# A minibinder for the glycine cleavage system H-like protein

The target is the lipoyl-binding domain of the glycine cleavage system H-like protein from Chlamydia pneumoniae.

Target sequence: VVRLGLTEKMQKNLGAILHVDLPSVGSLCKEGEVLVILESSKSAIEVLSPVSGEVIDINLDLVDNPQKINEAPEGEGWLAVVR

Starting binder: SKSYILKAFERYKKEGSLEKLKIFIEILRAKLKMKRDKYAEELEEFEKIVEETDINDVEKIFKKLGEFVKRVFQ

Co-folded model of the target and the binder:
């Protein structure tokens, strides 16, 4: 079971995150494929899955609070859980 | 996720700039890759039009892109 999120270094390079597209719980993902899309004022950022597996949880708090990805990427700004 | 792409389209169309059009196309490309969707090749025509930068009618491009998004994500 892997809890996925950005590192502090990654979020600093992206600027403020304004919107996020999270995968569906129950979906399958493959290593190296797009798992999450982040929107900043300047670009869309693809977050690739580091593993293959089933998405078993997503951080729905980010729908209304995407800035948590910047504020605590390795804590409250987590993205998804894959097993 | 279908709701996300339609909502995103409306946000970017409302702003209406070439810069925002390019960002939405990045989002759309990423969504089509996530689904391994056959329409990823059709999107290439829109990317080429935008990359030429001679187009002064961004609103017309957004209109055609909206028709594509509705067809693909309904």
């Amino acid at each position: 079971v892997v809890r996925l999120g950005l590192t502090e270094k990654m979020q600093k390079n992206l600027g403020a995150i304004l919107h996020v597209d999270l995968p569906s719980v129950g979906s399958l993902c493959k290593e190296g494929e797009v798992l999450v899309i982040l929107e900043s004022s300047k670009s869309a950022i693809e977050v690739l899955s580091p593993v293959s597996g089933e998405v078993i949880d997503i951080n729905l708090d980010l729908v209304d609070n995407p800035q948590k990805i910047n504020e605590a990427p390795e804590g409250e700004g987590w993205l998804a859980v894959v097993r | 996720s279908k709701s996300y792409i339609l909502k995103a389209f409306e946000r970017y169309k409302k702003e209406g700039s070439l810069e925002k059009l390019k960002i939405f196309i990045e989002i759309l490309r990423a969504k089509l890759k996530m689904k391994r969707d056959k329409y990823a090749e059709e999107l290439e025509e829109f990317e080429k039009i935008v990359e030429e930068t001679d187009i002064n009618d961004v609103e017309k491009i957004f209109k055609k892109l909206g028709e594509f998004v509705k067809r693909v994500f309904q």

Every structure and binding outcome here is a computed prediction, and none has been measured.

## Contacts around target E39 and along helix 2

Round 1 mutates the binder with Y4->R/Y12->R/I27->K. Both tyrosines lie against target E39 and hydrogen bond to it, Y4 also touches target D21, and I27 rests on target E39 and A44. Relative to the starting design, the variant is predicted to bind far worse, and it has no reliable pose. Positive charges might seem to suit this acidic patch, but three flexible side chains may be unable to replace the lost packing. The starting design remains the parent, the best design so far, on which the next round builds.

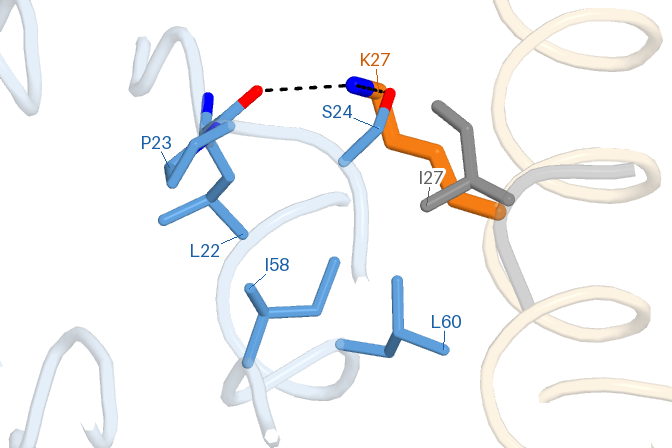
I27->K near target L22, P23, S24, I58 and L60, with the old binder laid onto the new pose, the old side chain gray, the new one orange and target residues blue. Here and below, any dashes link polar atoms that lie close in one sampled model; the discussion ignores those that don't recur across predictions.

Round 2 tests I23->N/M34->F/R36->Q. Binder I23 touches target K42 and S43, M34 covers target V34 and I37, and loop residue R36 pairs with target E33 while lying near the like charge of target K30. The predicted effect is strongly detrimental, so the parent stays. No convincing complex forms in the model. Asparagine may offer too little nonpolar surface, or phenylalanine may be too rigid to replace methionine.

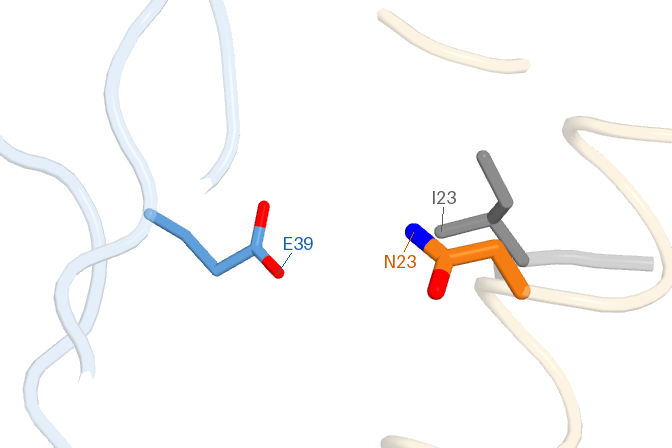
I23->N with target E39, the old binder superimposed on the new pose.

Round 3 introduces K7->Q/Y12->K/E26->Q. In helix 1, K7 has no lasting contact and Y12 meets target E39; in helix 2, E26 hydrogen bonds to the backbone of target A44. Predicted affinity increases greatly, and this variant becomes the parent. K12 forms a salt bridge with target E39, while Q26 keeps the backbone bond and adds packing against target S43. Binder Y4 shifts its packing from target E39 to V20, and binder K20 loses its bond to the backbone of target S41. Adding a positive charge and removing a negative one at the interface plausibly suits this acidic surface, although no single mutation can take the credit.

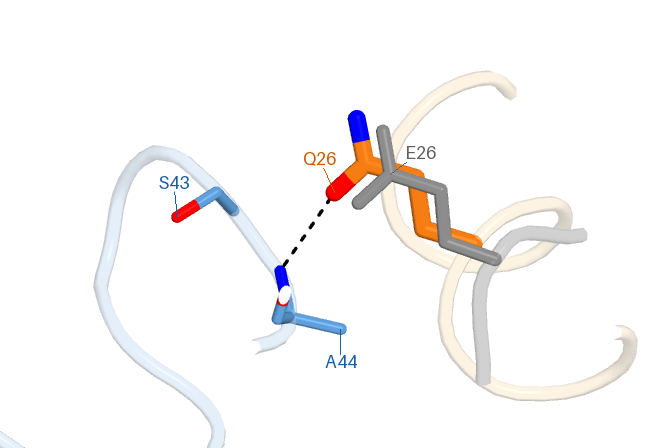
E26->Q beside target S43 and A44.

## Helix 2 and the target strands

Round 4 makes R11->N/I27->A/K31->F/K33->L. Binder R11, K31 and K33 form salt bridges with target E39, D21 and E46, respectively. R11 also engages target H19, K31 touches target I37, and I27 lies on target E39 and A44. The prediction is weaker binding than the parent, which is kept. The binder adopts another pose, with N11 out of contact, A27 on target E46 and L48, F31 on target E31 and L48 through P50, and L33 on target M10. The lost charge pairs probably help set its orientation.

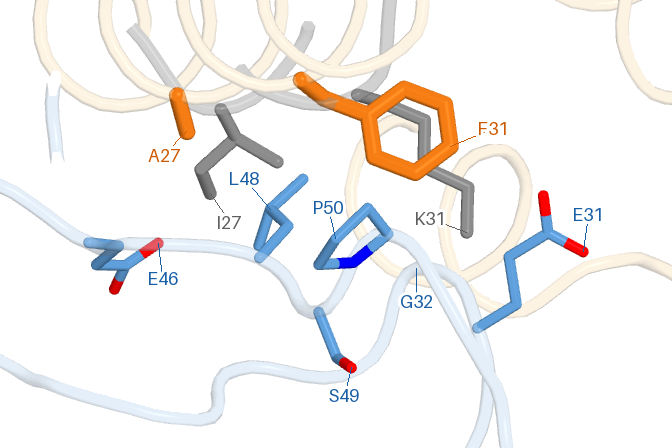
K31->F/I27->A with target E31, E46, L48, S49 and P50, the old binder overlaid on the new pose.

Round 5 tries A30->G/K31->R/M34->R. Binder A30 sits against target I37 and E46, K31 reaches target D21 and I37, and M34 covers target V34, V36 and I37. The computed verdict is detrimental, and the variant is set aside. Both arginines pair with target D21, and R34 adds backbone hydrogen bonds and packing nearby, but neither packs against target I37, which G30 only grazes. The new polar contacts apparently do not compensate for loosening this hydrophobic contact, and glycine may also destabilize the helix.

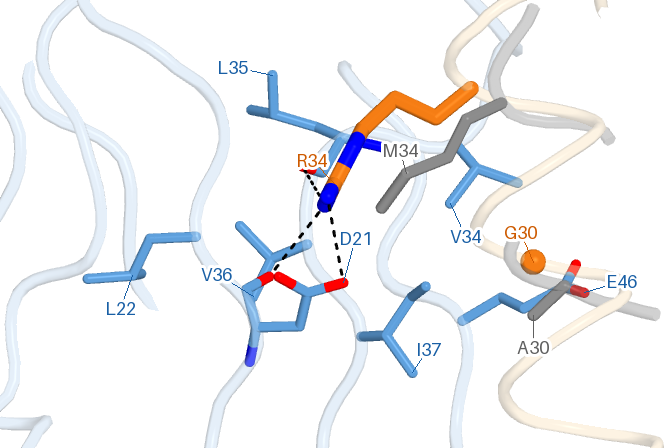
M34->R/A30->G among target D21, V34, L35, I37 and E46.

## The target A44 backbone and the binder's periphery

Round 6 applies L6->M/K12->Y/Q26->E/E44->K. Binder L6 and E44 make no steady contact, K12 pairs with target E39, and Q26 meets target S43 and A44. Modelled affinity decreases sharply, leaving the parent in place. Y12 hydrogen bonds to target E39 and E26 retains the glutamine's contacts, but binder M34 loses target V36 and I37. Restoring the original residues at 12 and 26 may worsen the charge match, though the other mutations could contribute.

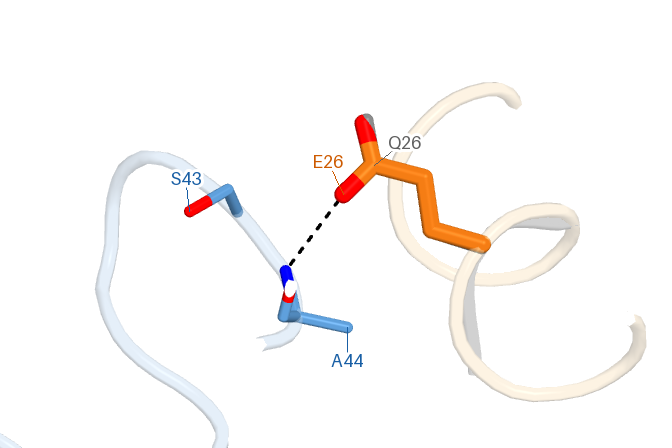
Q26->E next to target S43 and A44.

Round 7 combines L18->E/Q26->A/A30->G/A40->P. Binder L18 and A40 have no regular target partner, Q26 bonds to the backbone of target A44, and A30 touches target I37 and E46. This variant is expected to bind worse than the parent and is dropped. A26 and G30 only brush the target, while binder K31 and M34 both lose target I37. Reduced packing is a likely cause, and glycine and proline may also weaken helices 2 and 3.

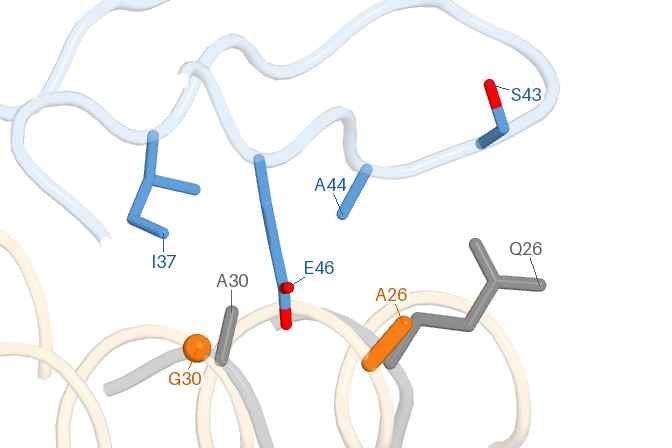
A30->G/Q26->A facing target I37, S43, A44 and E46.

Round 8 makes L6->M/K13->R/E41->K/E51->K, at positions in helices 1 and 3 that lack steady target contacts. The predicted effect is slightly beneficial, and the variant becomes the parent. The new residues make no steady contacts either, although binder K33 gains packing on target V34. A more positive binder may be drawn to the acidic site, but direct contacts explain little here.

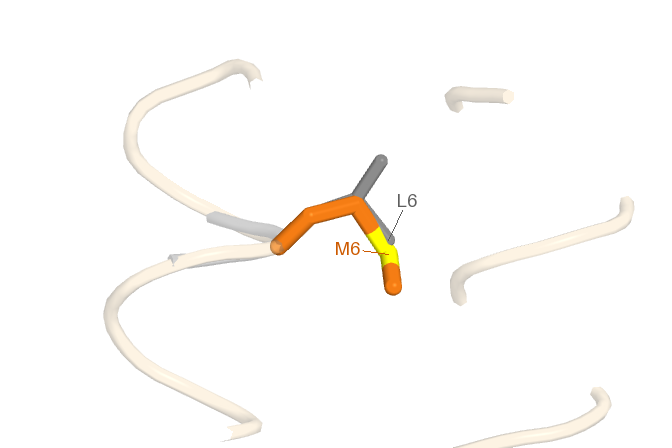
L6->M, with no target residue near enough to draw.

Round 9 tests K12->Y/E19->D/Q26->E/K51->E. Binder K12 pairs with target E39, E19 grazes target S41, Q26 meets target S43 and A44, and K51 has no partner. Computed affinity decreases, so the parent is retained. Y12 trades the salt bridge for a hydrogen bond and packing, E26 keeps the existing contacts, and D19 and E51 make none. Binder K33 loses target V34, and binder K35 loses its bond to the backbone of target L28. The shift toward negative charge is again a plausible cause.

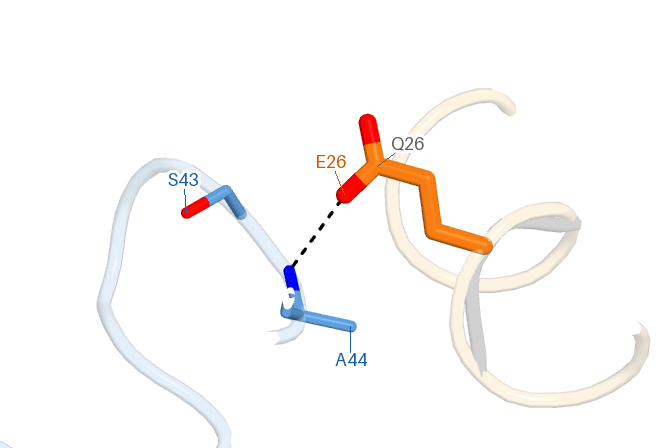
Q26->E alongside target S43 and A44.

## The salt bridges to target E39, D21 and E46

Round 10 introduces R11->H/I23->Y/Q26->M/K33->D. Binder R11 engages target H19 and E39, I23 and Q26 span target K42 through A44, and K33 touches target V34 and pairs with target E46. Binding is predicted to be far worse than for the parent, which stays. The pose is uncertain, but the chemistry suggests a reason: histidine is mostly uncharged, aspartate could repel target E46, and methionine cannot donate glutamine's hydrogen bond.

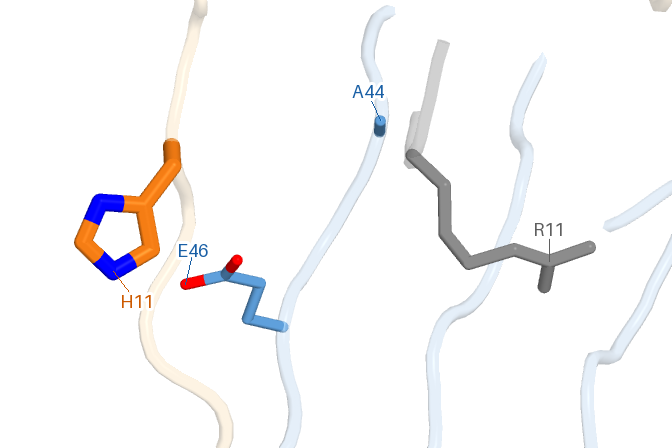
R11->H near target A44 and E46, the old binder superimposed on the new pose.

Round 11 tries R11->Y/K31->L/R36->K. Binder R11 holds target H19 and E39, K31 meets target D21 and I37, and R36 only skims target E33. The model finds the combination strongly detrimental, and it is discarded. No dependable pose emerges. As in round 4, removing the charges at 11 and 31 may deprive the binder of its anchors.

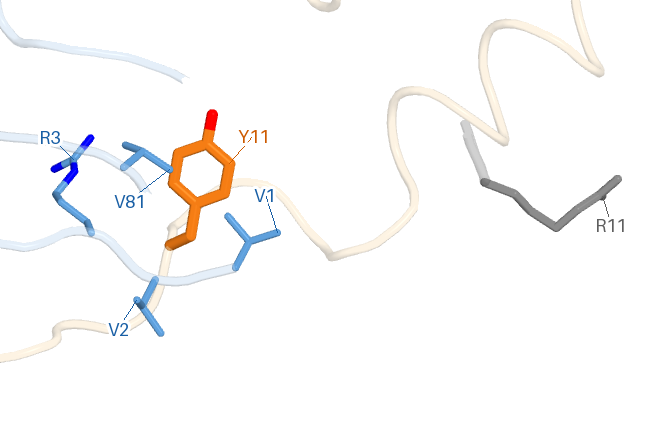
R11->Y near target V1, V2, R3 and V81, the old binder overlaid on the new pose.

Round 12 applies M6->L/K12->Y/Q26->E. Binder M6 has no steady contact, K12 pairs with target E39, and Q26 meets target S43 and A44. Predicted affinity falls, and the parent is unchanged. Y12 rests on and hydrogen bonds to target E39, E26 keeps only the backbone bond, and binder D37 loses a salt bridge with target K30. Together with rounds 3, 6 and 9, this suggests that K12 and Q26 suit the site as a pair, without separating their contributions.

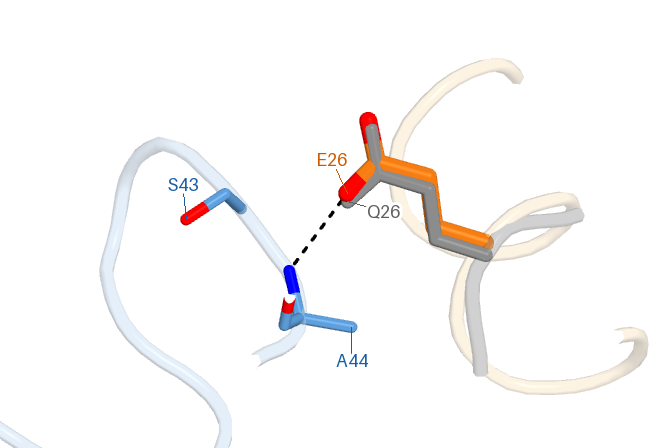
Q26->E with target S43 and A44.

## Helix 2 from end to end

Round 13 makes E19->D/L28->V/E42->D. Binder E19 lightly touches target S41, while L28 and helix 3 residue E42 have no lasting contact. Relative to the parent, the variant is predicted to bind better, and it becomes the new parent. None of the shorter side chains makes a steady target contact, and binder I27 loses target A44. The contacts do not explain this gain.

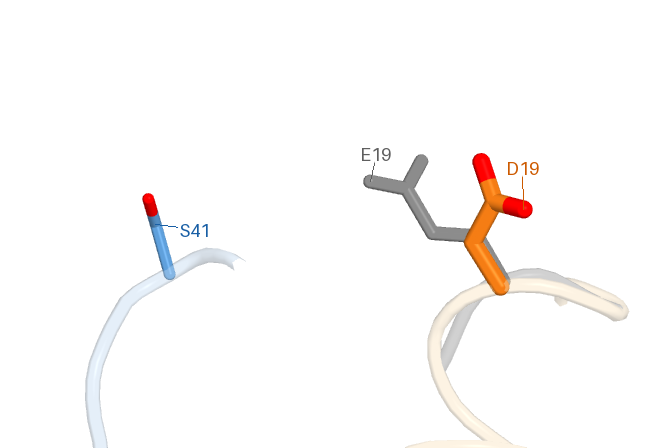
E19->D near target S41.

Round 14 tests A30->V/K31->R/M34->L/D37->E. Binder A30, K31 and M34 surround target I37, while K31 and loop residue D37 pair with target D21 and K30, respectively. The computed effect is severely detrimental, so the parent stands. The binder cannot be placed reliably. Each mutation looks conservative, but together they may spoil a close fit, with branched side chains replacing a small alanine and a flexible methionine.

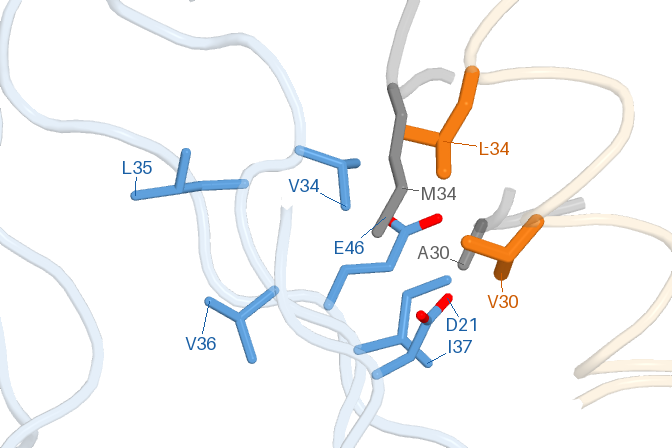
M34->L/A30->V with target D21, V34, V36, I37 and E46.

Round 15 introduces R11->S/Q26->L/A30->Y. Binder R11 engages target H19 and E39, Q26 meets target S43 and A44, and A30 sits against target I37 and E46. Expected affinity decreases greatly, and the parent is kept. The model gives no trustworthy pose. Serine cannot supply the salt bridge, leucine cannot supply the hydrogen bond, and tyrosine is probably too large for the space at 30.

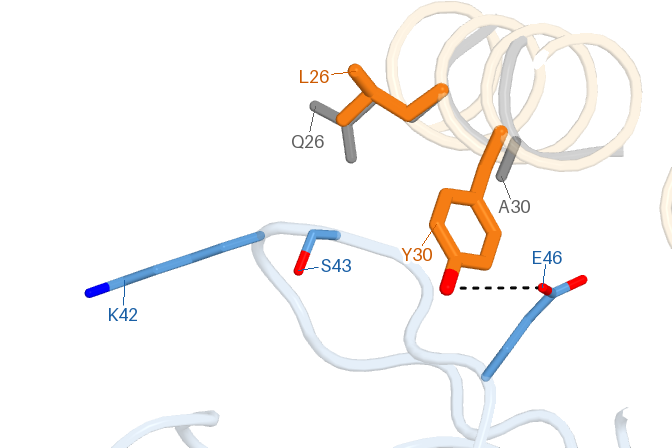
A30->Y/Q26->L near target K42, S43 and E46, the old binder laid onto the new pose.

## The whole interface

The best design is the round 13 variant, which carries the mutations of rounds 3, 8 and 13. Its interface is modelled with confidence, and it is predicted to bind far better than the starting design.

Final binder: SKSYIMQAFERKRKEGSLDKLKIFIQIVRAKLKMKRDKYAKDLEEFEKIVKETDINDVEKIFKKLGEFVKRVFQ

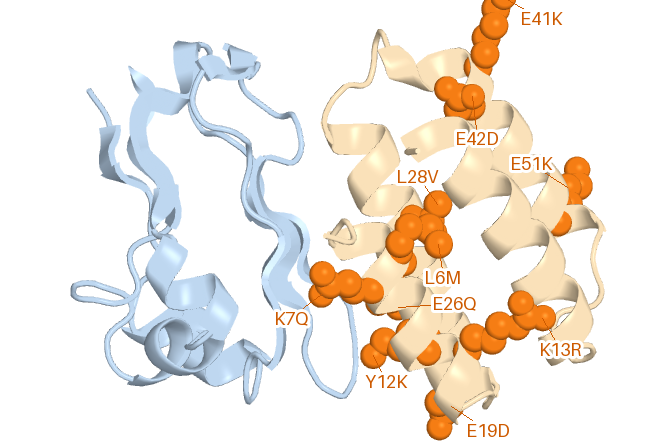
The final complex, with the target pale blue, the binder pale orange and side chains that differ from the start as orange spheres.

The predictions favor a binder that meets the target's acidic residues with positive side chains: R11 and K12 for target E39, K31 for target D21, and K33 for target E46. They also favor neutral hydrogen bond donors, with Y4 reaching target E39 and Q26 reaching the backbone of target A44. In the binder's loop, the charges reverse, as D37 pairs with target K30.

The favored nonpolar surface runs along helix 2: I23 against target K42 and S43, I27 against target E39, a small alanine at 30 over target I37, and a flexible methionine at 34 across target V34, V36 and I37.

Because the mutations come in groups, preferences at single positions remain inferences. The predictions disfavor removing the salt bridges, combining tyrosine at 12 with glutamate at 26, placing glycine or a larger side chain at 30, and loosening the packing around target I37.